Student: The target is a TIGR02453 family protein: MLTNSTFEYLDLLKKNNNRDWFTDNKKRFEVENKNAKNFFTEVLADLEKIDSIERMQVFRIYRDVRFSKDKTPYKTHFSVGFTRTKPLLRGGMYLHIEDGGSFVGGGFWEPNNEDLYRIRKELELDASDLKELLNDEKFKFYFKNGLEGEELKTAPKNFDKNHPDIHLIRKKQFLLTRQFSNKEVLAPQFKEEVIATFAAMRPFFDYMSDVLTTDLNGESLY

The starting design is a 65-residue minibinder: RRSFFDVDLDDALDDVLESLIKSSGSSDISDISFSSVVSAFRREYKDFDSGLLLYFYFFYRMFVR

In silico complex, binder last:
Amino acid sequence: MLTNSTFEYLDLLKKNNNRDWFTDNKKRFEVENKNAKNFFTEVLADLEKIDSIERMQVFRIYRDVRFSKDKTPYKTHFSVGFTRTKPLLRGGMYLHIEDGGSFVGGGFWEPNNEDLYRIRKELELDASDLKELLNDEKFKFYFKNGLEGEELKTAPKNFDKNHPDIHLIRKKQFLLTRQFSNKEVLAPQFKEEVIATFAAMRPFFDYMSDVLTTDLNGESLY
Amino acid sequence: RRSFFDVDLDDALDDVLESLIKSSGSSDISDISFSSVVSAFRREYKDFDSGLLLYFYFFYRMFVR
Repeated sequence: MLTNSTFEYLDLLKKNNNRDWFTDNKKRFEVENKNAKNFFTEVLADLEKIDSIERMQVFRIYRDVRFSKDKTPYKTHFSVGFTRTKPLLRGGMYLHIEDGGSFVGGGFWEPNNEDLYRIRKELELDASDLKELLNDEKFKFYFKNGLEGEELKTAPKNFDKNHPDIHLIRKKQFLLTRQFSNKEVLAPQFKEEVIATFAAMRPFFDYMSDVLTTDLNGESLY
Repeated sequence: RRSFFDVDLDDALDDVLESLIKSSGSSDISDISFSSVVSAFRREYKDFDSGLLLYFYFFYRMFVR
């Protein structure tokens, strides 16, 4: 499980973010990184009880600083991504552990042009199912900021700027996030809260998976 | 093109950013548009899925935007 030693290490790394310190403390890194990976593996095991996951990626601590003004060589977080089993299940999930900055994320960051067009056509025809799931009280409890992500300033080409749901049609990114305090991360129920948060994304993931795997007549592309 | 599922995502990001910086003549990652990163991933990987890029979205937002 994640403990106060996890945040103590990340804080020390933030304050001493250089190669000499990291090398001198490499065994402590290895302990904390293994502990984080073990926790992420436990999350995967529970997530697989409620979803089909084809890939887990634990992200490395090293930064590529060759082209950055910020030359600190190490990330100050542990994180993991999960990918739902293609081709029928779409969407990604992300867990981020950082001192004062932990969160769960998920969604569809930048659908390709074909997918985005399919989404926009669906919303043009009938956005009511998406609007209903976004207004669900359980959904709003988990995702205080609702559906996040950037949108176009004007209507996309061949879409009516006066469409009642034009604000949804203009979206380019479809993201959900939930922030966690250090206290919440250290609580005994944290893993269960992470899983509950991913489960709360499921109506949105299933909506988008259906849209992205069917044509406008509702027939499967697969 | 390579399969996105066959590579470490950290390595894939590093390779894409290096290529974009070199081709654009930029000296800093902050000069690279986010859409250019996405386009480069789509060029390099046949099975690229934007859902997998949530990590890269957060990274890019923190350090580029």

How does it sit?

Tutor: Its third helix lies across the target's strands, against Y94, F103 and their neighbours. Its first helix and the following loop run along the target loop from R60 to K69, while its second helix covers target W109. All structures and binding outcomes here are computed, and none has been checked by experiment.

Student: Binder D8, in the opening loop, only grazes target R55 and Q57. What does D8R do?

Tutor: It is predicted to impair binding, and the variant has no reliable pose. A positive charge beside target R55 may be repelled. The start remains the baseline.

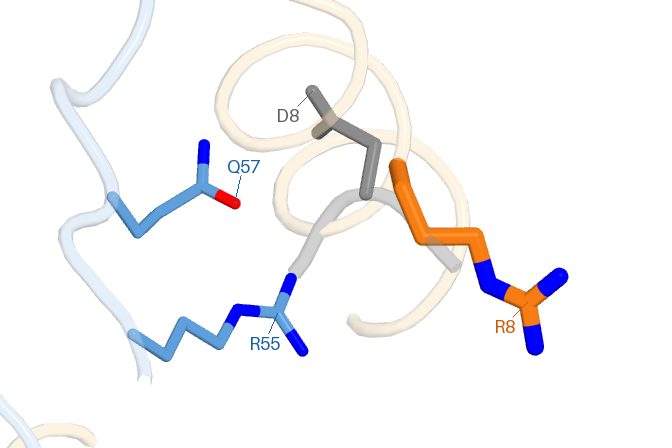
D8R overlaid on the earlier pose near target R55 and Q57, with the old side chain gray, the new one orange and target residues blue. In every panel, a dashed line is a polar contact in that particular model; the text follows the consensus of the predictions, so the two can differ.

Student: Binder F59, in the third helix, has no lasting target contact. What about F59E?

Tutor: Predicted affinity is much higher, and this becomes the baseline. The pose shifts, and E59 rests against target F59, forms a salt bridge with K75 and hydrogen-bonds to H77, S79 and Y94. The carboxylate probably satisfies a polar cluster that a phenyl ring cannot.

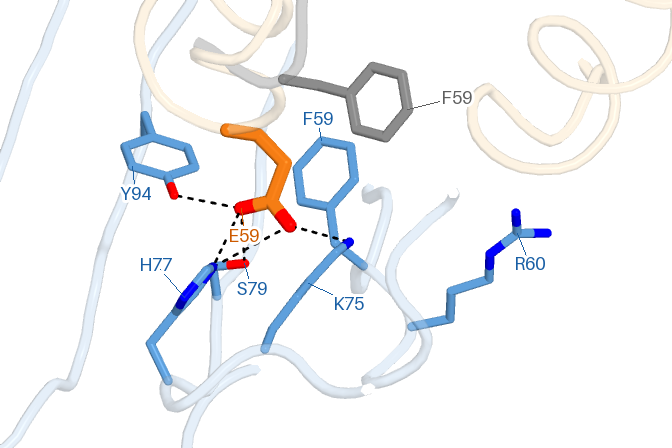
F59E among target F59, K75, H77, S79 and Y94, with the old binder overlaid on the new pose.

Student: And E18Q, F58I and E59A together? Binder E18 brushes target R66, F58 lies on target Y94, F103, G105 and T177, and E59 holds that polar cluster.

Tutor: The combination is predicted to be very damaging, with no dependable placement. Alanine cannot make glutamate's polar contacts, a likely cause, though the other substitutions may contribute.

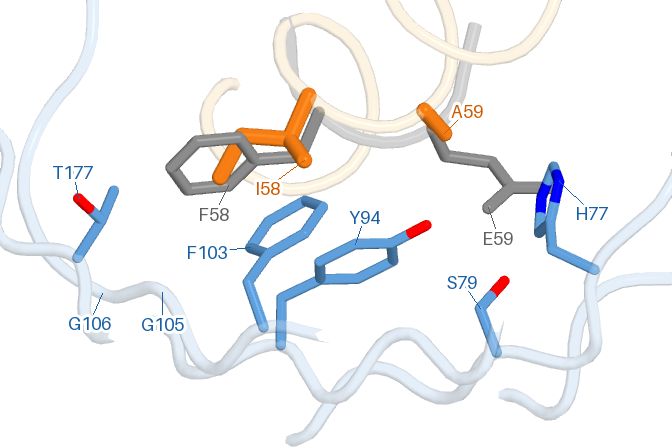
F58I and E59A near target H77, S79, Y94 and F103.

Student: Binder I32 touches target F67, D47 touches target K86, and Y57 meets target W109 and L175. How do I32L, D47H and Y57F fare?

Tutor: Predicted affinity is far lower. L32 hardly reaches target F67 and H47 has no stable partner, while F57 keeps the ring's contacts. Weaker loop contacts may matter, but no substitution is isolated.

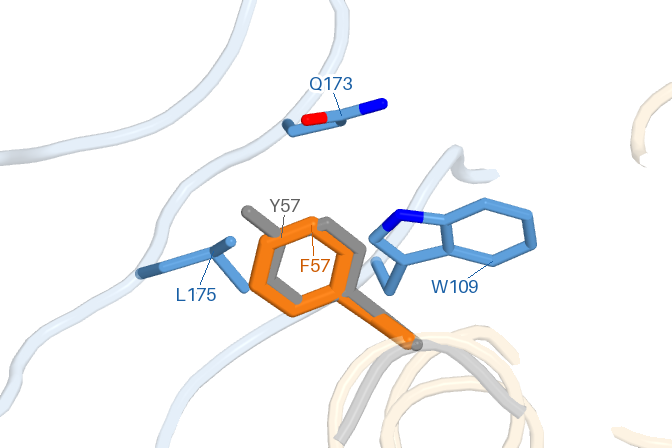
Y57F beside target W109, Q173 and L175.

Student: What of D10Y, E18H and G51L? Binder D10 engages target R60 and K75, E18 skims target R66, and G51 just reaches target G91, G92, G107 and F108.

Tutor: They are predicted to impair binding severely, and no trustworthy pose emerges. Tyrosine or leucine might crowd places that suit small residues.

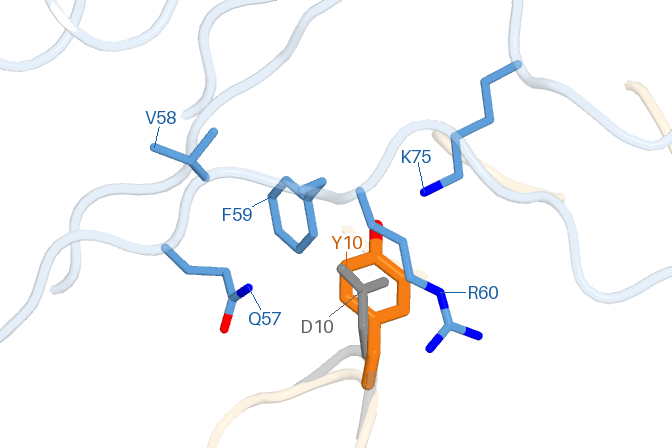
D10Y overlaid on the earlier pose near target F59, R60 and K75.

Student: What about F58L alone, where the binder's ring meets target Y94, F103, G105 and T177?

Tutor: It is predicted to be harmful. L58 keeps most of those partners but trades target T177 for L175. A broad ring probably covers this strand surface better.

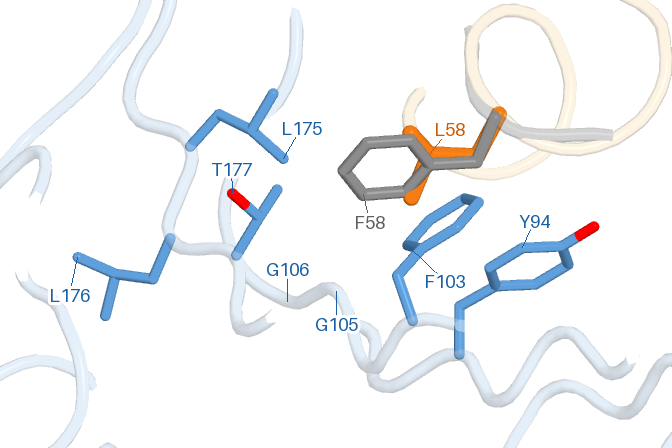
F58L against target Y94, F103, G105, L175 and T177.

Student: Binder F5 contacts target E54 and R55, L17 touches target F67, and I29 touches target R66 and F67. What follows from F5W, L17Q and I29V?

Tutor: Much lower predicted affinity. W5 moves to target T83 and K86, Q17 stays on target F67, and V29 loses its hold. The shorter valine or the relocated ring could be responsible, but the effects cannot be separated.

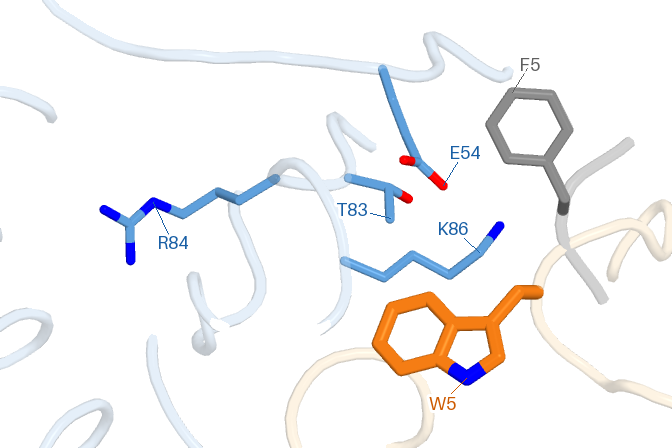
F5W near target E54, T83 and K86.

Student: Binder M62, in the third helix, lightly touches target D64. How does M62R do?

Tutor: It is predicted to be highly damaging. R62 does gain a hydrogen bond to target H96 and a salt bridge with E98, but binder I32, D47 and Y55 lose contacts. The new pairing may come at the expense of the wider fit.

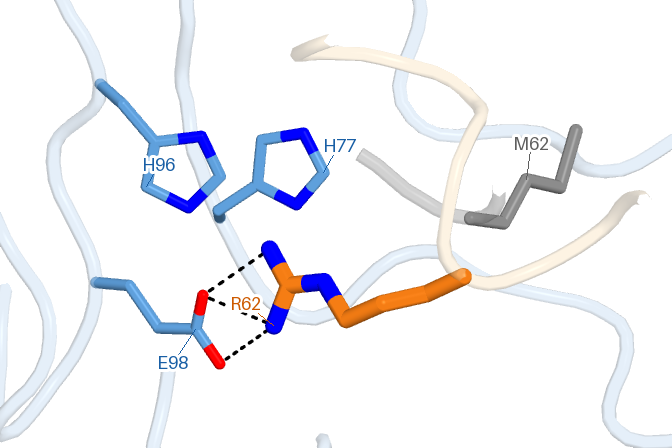
M62R near target H77, H96 and E98, with the old binder overlaid on the new pose.

Student: And F4I, Y55I and F63L? Binder F4 leans on target R55, and F63 has no regular partner. Binder Y55 lies against target F59, G81 and Y94, hydrogen-bonding to T83 and the backbone of F82 and M93.

Tutor: Together they are predicted to improve binding, and all three join F59E in the baseline. I55 fits against target F59, G81, F82 and G92. The backbones of I4 and L63 hydrogen-bond to target R55 and R63 respectively, and L63 touches target K75. The tyrosine's hydrogen bonds seem dispensable, though no single substitution can take the credit.

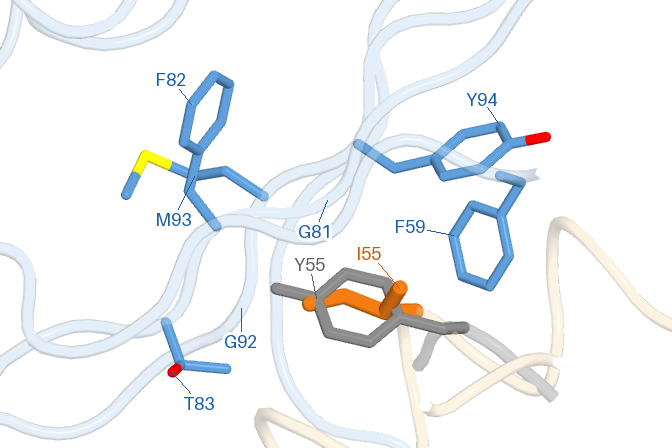
Y55I over target F59, G81, F82, G92 and Y94.

Student: Binder R42, in the second helix, hydrogen-bonds to the backbone of target E110 and touches N112. What does R42T do?

Tutor: Predicted affinity is lower. T42 makes no persistent contact, probably because threonine is too short to reach that loop.

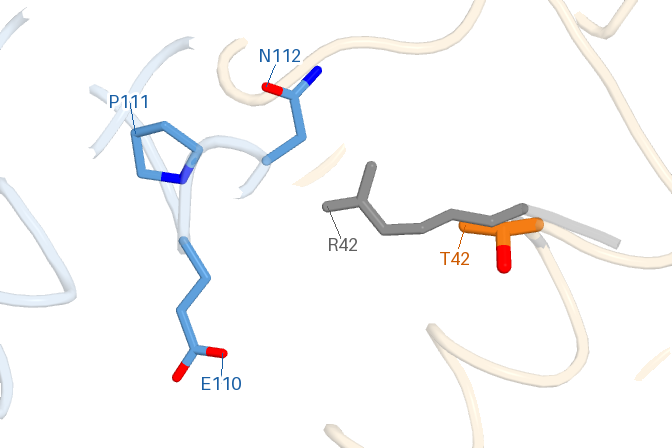
R42T near target E110, P111 and N112.

Student: Binder D47, in a loop, now only brushes target K86. What about D47Y?

Tutor: That is predicted to be harmful. Y47 finds no steady partner, and losing a negative charge near the target's lysine may be the cost.

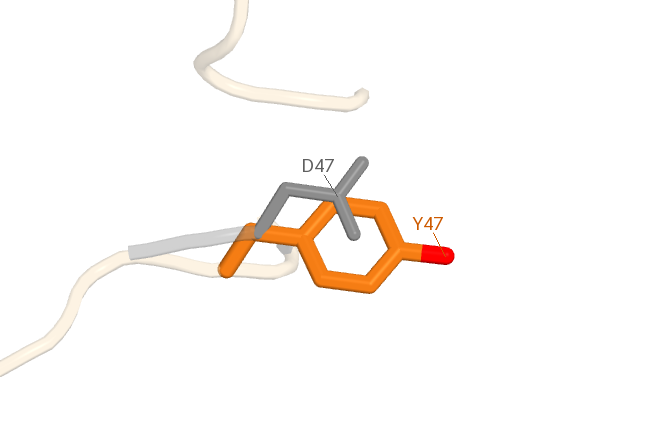
D47Y, with no target residue close enough to be drawn.

Student: Binder E59 still engages target F59, K75, H77, S79 and Y94. What happens on reverting it with E59F?

Tutor: The reversal is predicted to impair binding. The ring still touches target F59 but loses the salt bridge and hydrogen bonds, supporting the idea that this site prefers a polar partner.

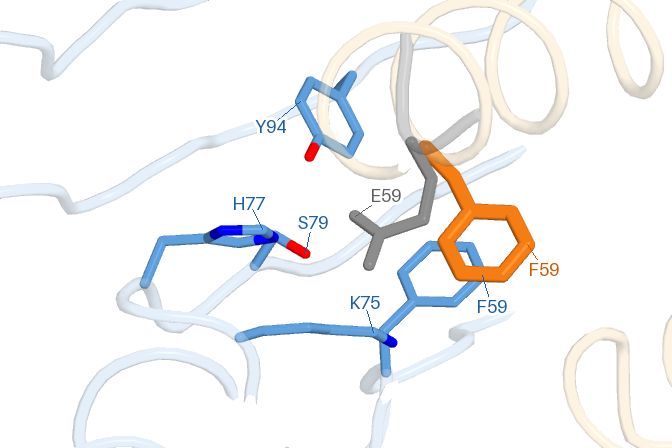
E59F among target F59, K75, H77, S79 and Y94.

Student: Binder F56, in the third helix, makes no consistent target contact. How does F56L fare?

Tutor: It is predicted to be advantageous and enters the baseline. L56 also stays clear of the target. Binder D47 gains a backbone hydrogen bond to target K86, but the contacts do not clearly explain the result.

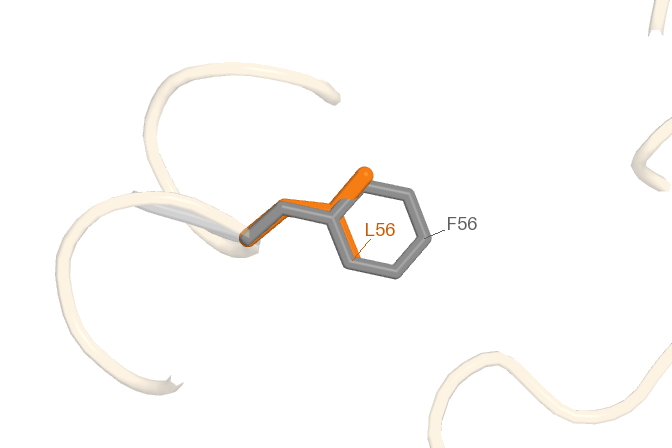
F56L, with no target residue near enough to be shown.

Student: Binder D10 touches target F59, hydrogen-bonds with R60 and forms a salt bridge with K75. What about D10Q?

Tutor: It is predicted to be tolerated, with essentially no change, so the baseline keeps D10. Q10 hydrogen-bonds to target K75 and the backbone of R60 and Y62, which may compensate for the lost charge.

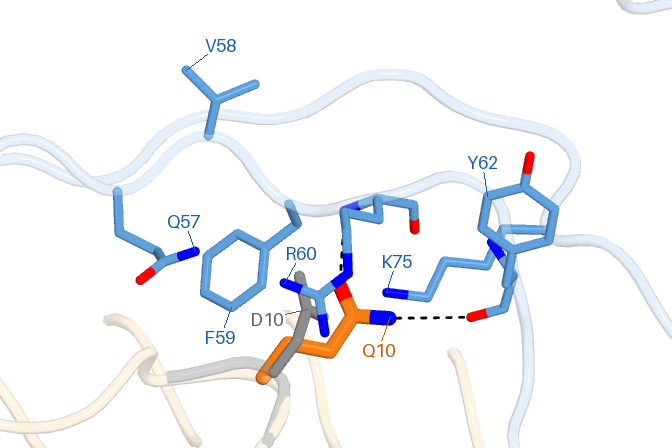
D10Q beside target F59, R60, Y62 and K75.

Student: And I21F, F34T and S50W? Binder I21 rests on target F67 and F34 on target W109. Binder S50 nestles against target F108, W109 and P111, pairing backbones with W109.

Tutor: Predicted affinity is much lower. F21 and T34 keep their partners, while W50 reaches target D115, I119, F174, M208 and L212 but loses the backbone bond to W109. Its bulk may disturb the fit, though the other substitutions could share the blame.

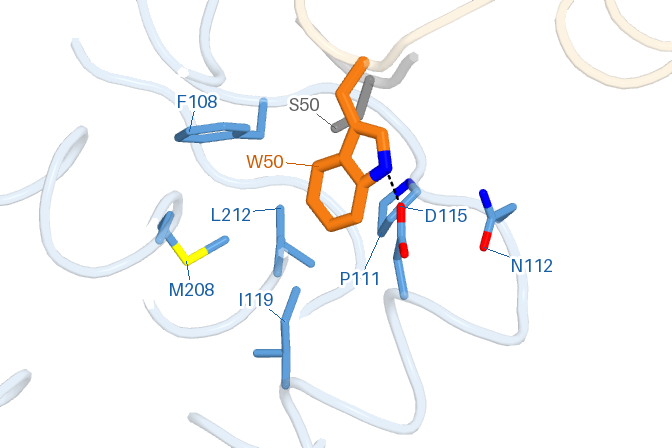
S50W among target F108, P111, D115, I119, M208 and L212.

Student: Which design comes out best overall?

Tutor: The one carrying F4I, Y55I, F56L, F59E and F63L, with a confidently modelled interface and far higher predicted affinity than the start: RRSIFDVDLDDALDDVLESLIKSSGSSDISDISFSSVVSAFRREYKDFDSGLLLILYFEYRMLVR

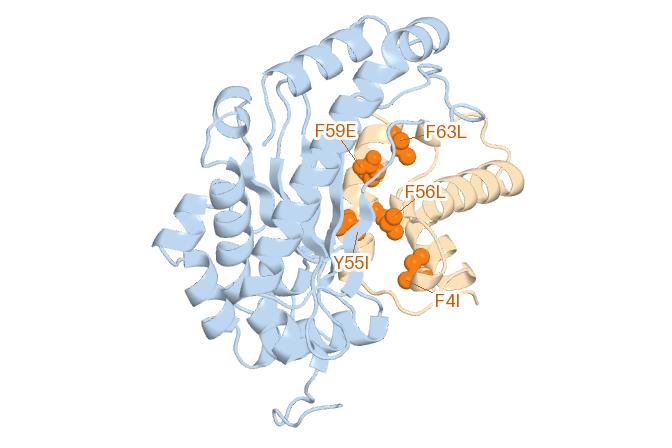
The whole final complex, with the target pale blue, the binder pale orange and side chains that differ from the start as orange spheres.

Student: So what does this target want from a binder?

Tutor: The predictions favor a third helix that presents glutamate at binder position 59 to target K75, H77, S79 and Y94, with phenylalanine at 58 and aliphatic L54 and I55 on the neighbouring strand surface. They prefer leucine to phenylalanine at 56, and favor I4, I55 and L63 as a set.

Around that core, they favor a long arginine at binder position 42, aspartates at 8 and 47 near the target's basic residues, and a hydrogen-bonding side chain at 10, which need not be charged. They disfavor arginine at 8 or 62. Bulk at 50 or 51 and a shorter side chain at 29 also look risky, though that evidence comes only from combined substitutions.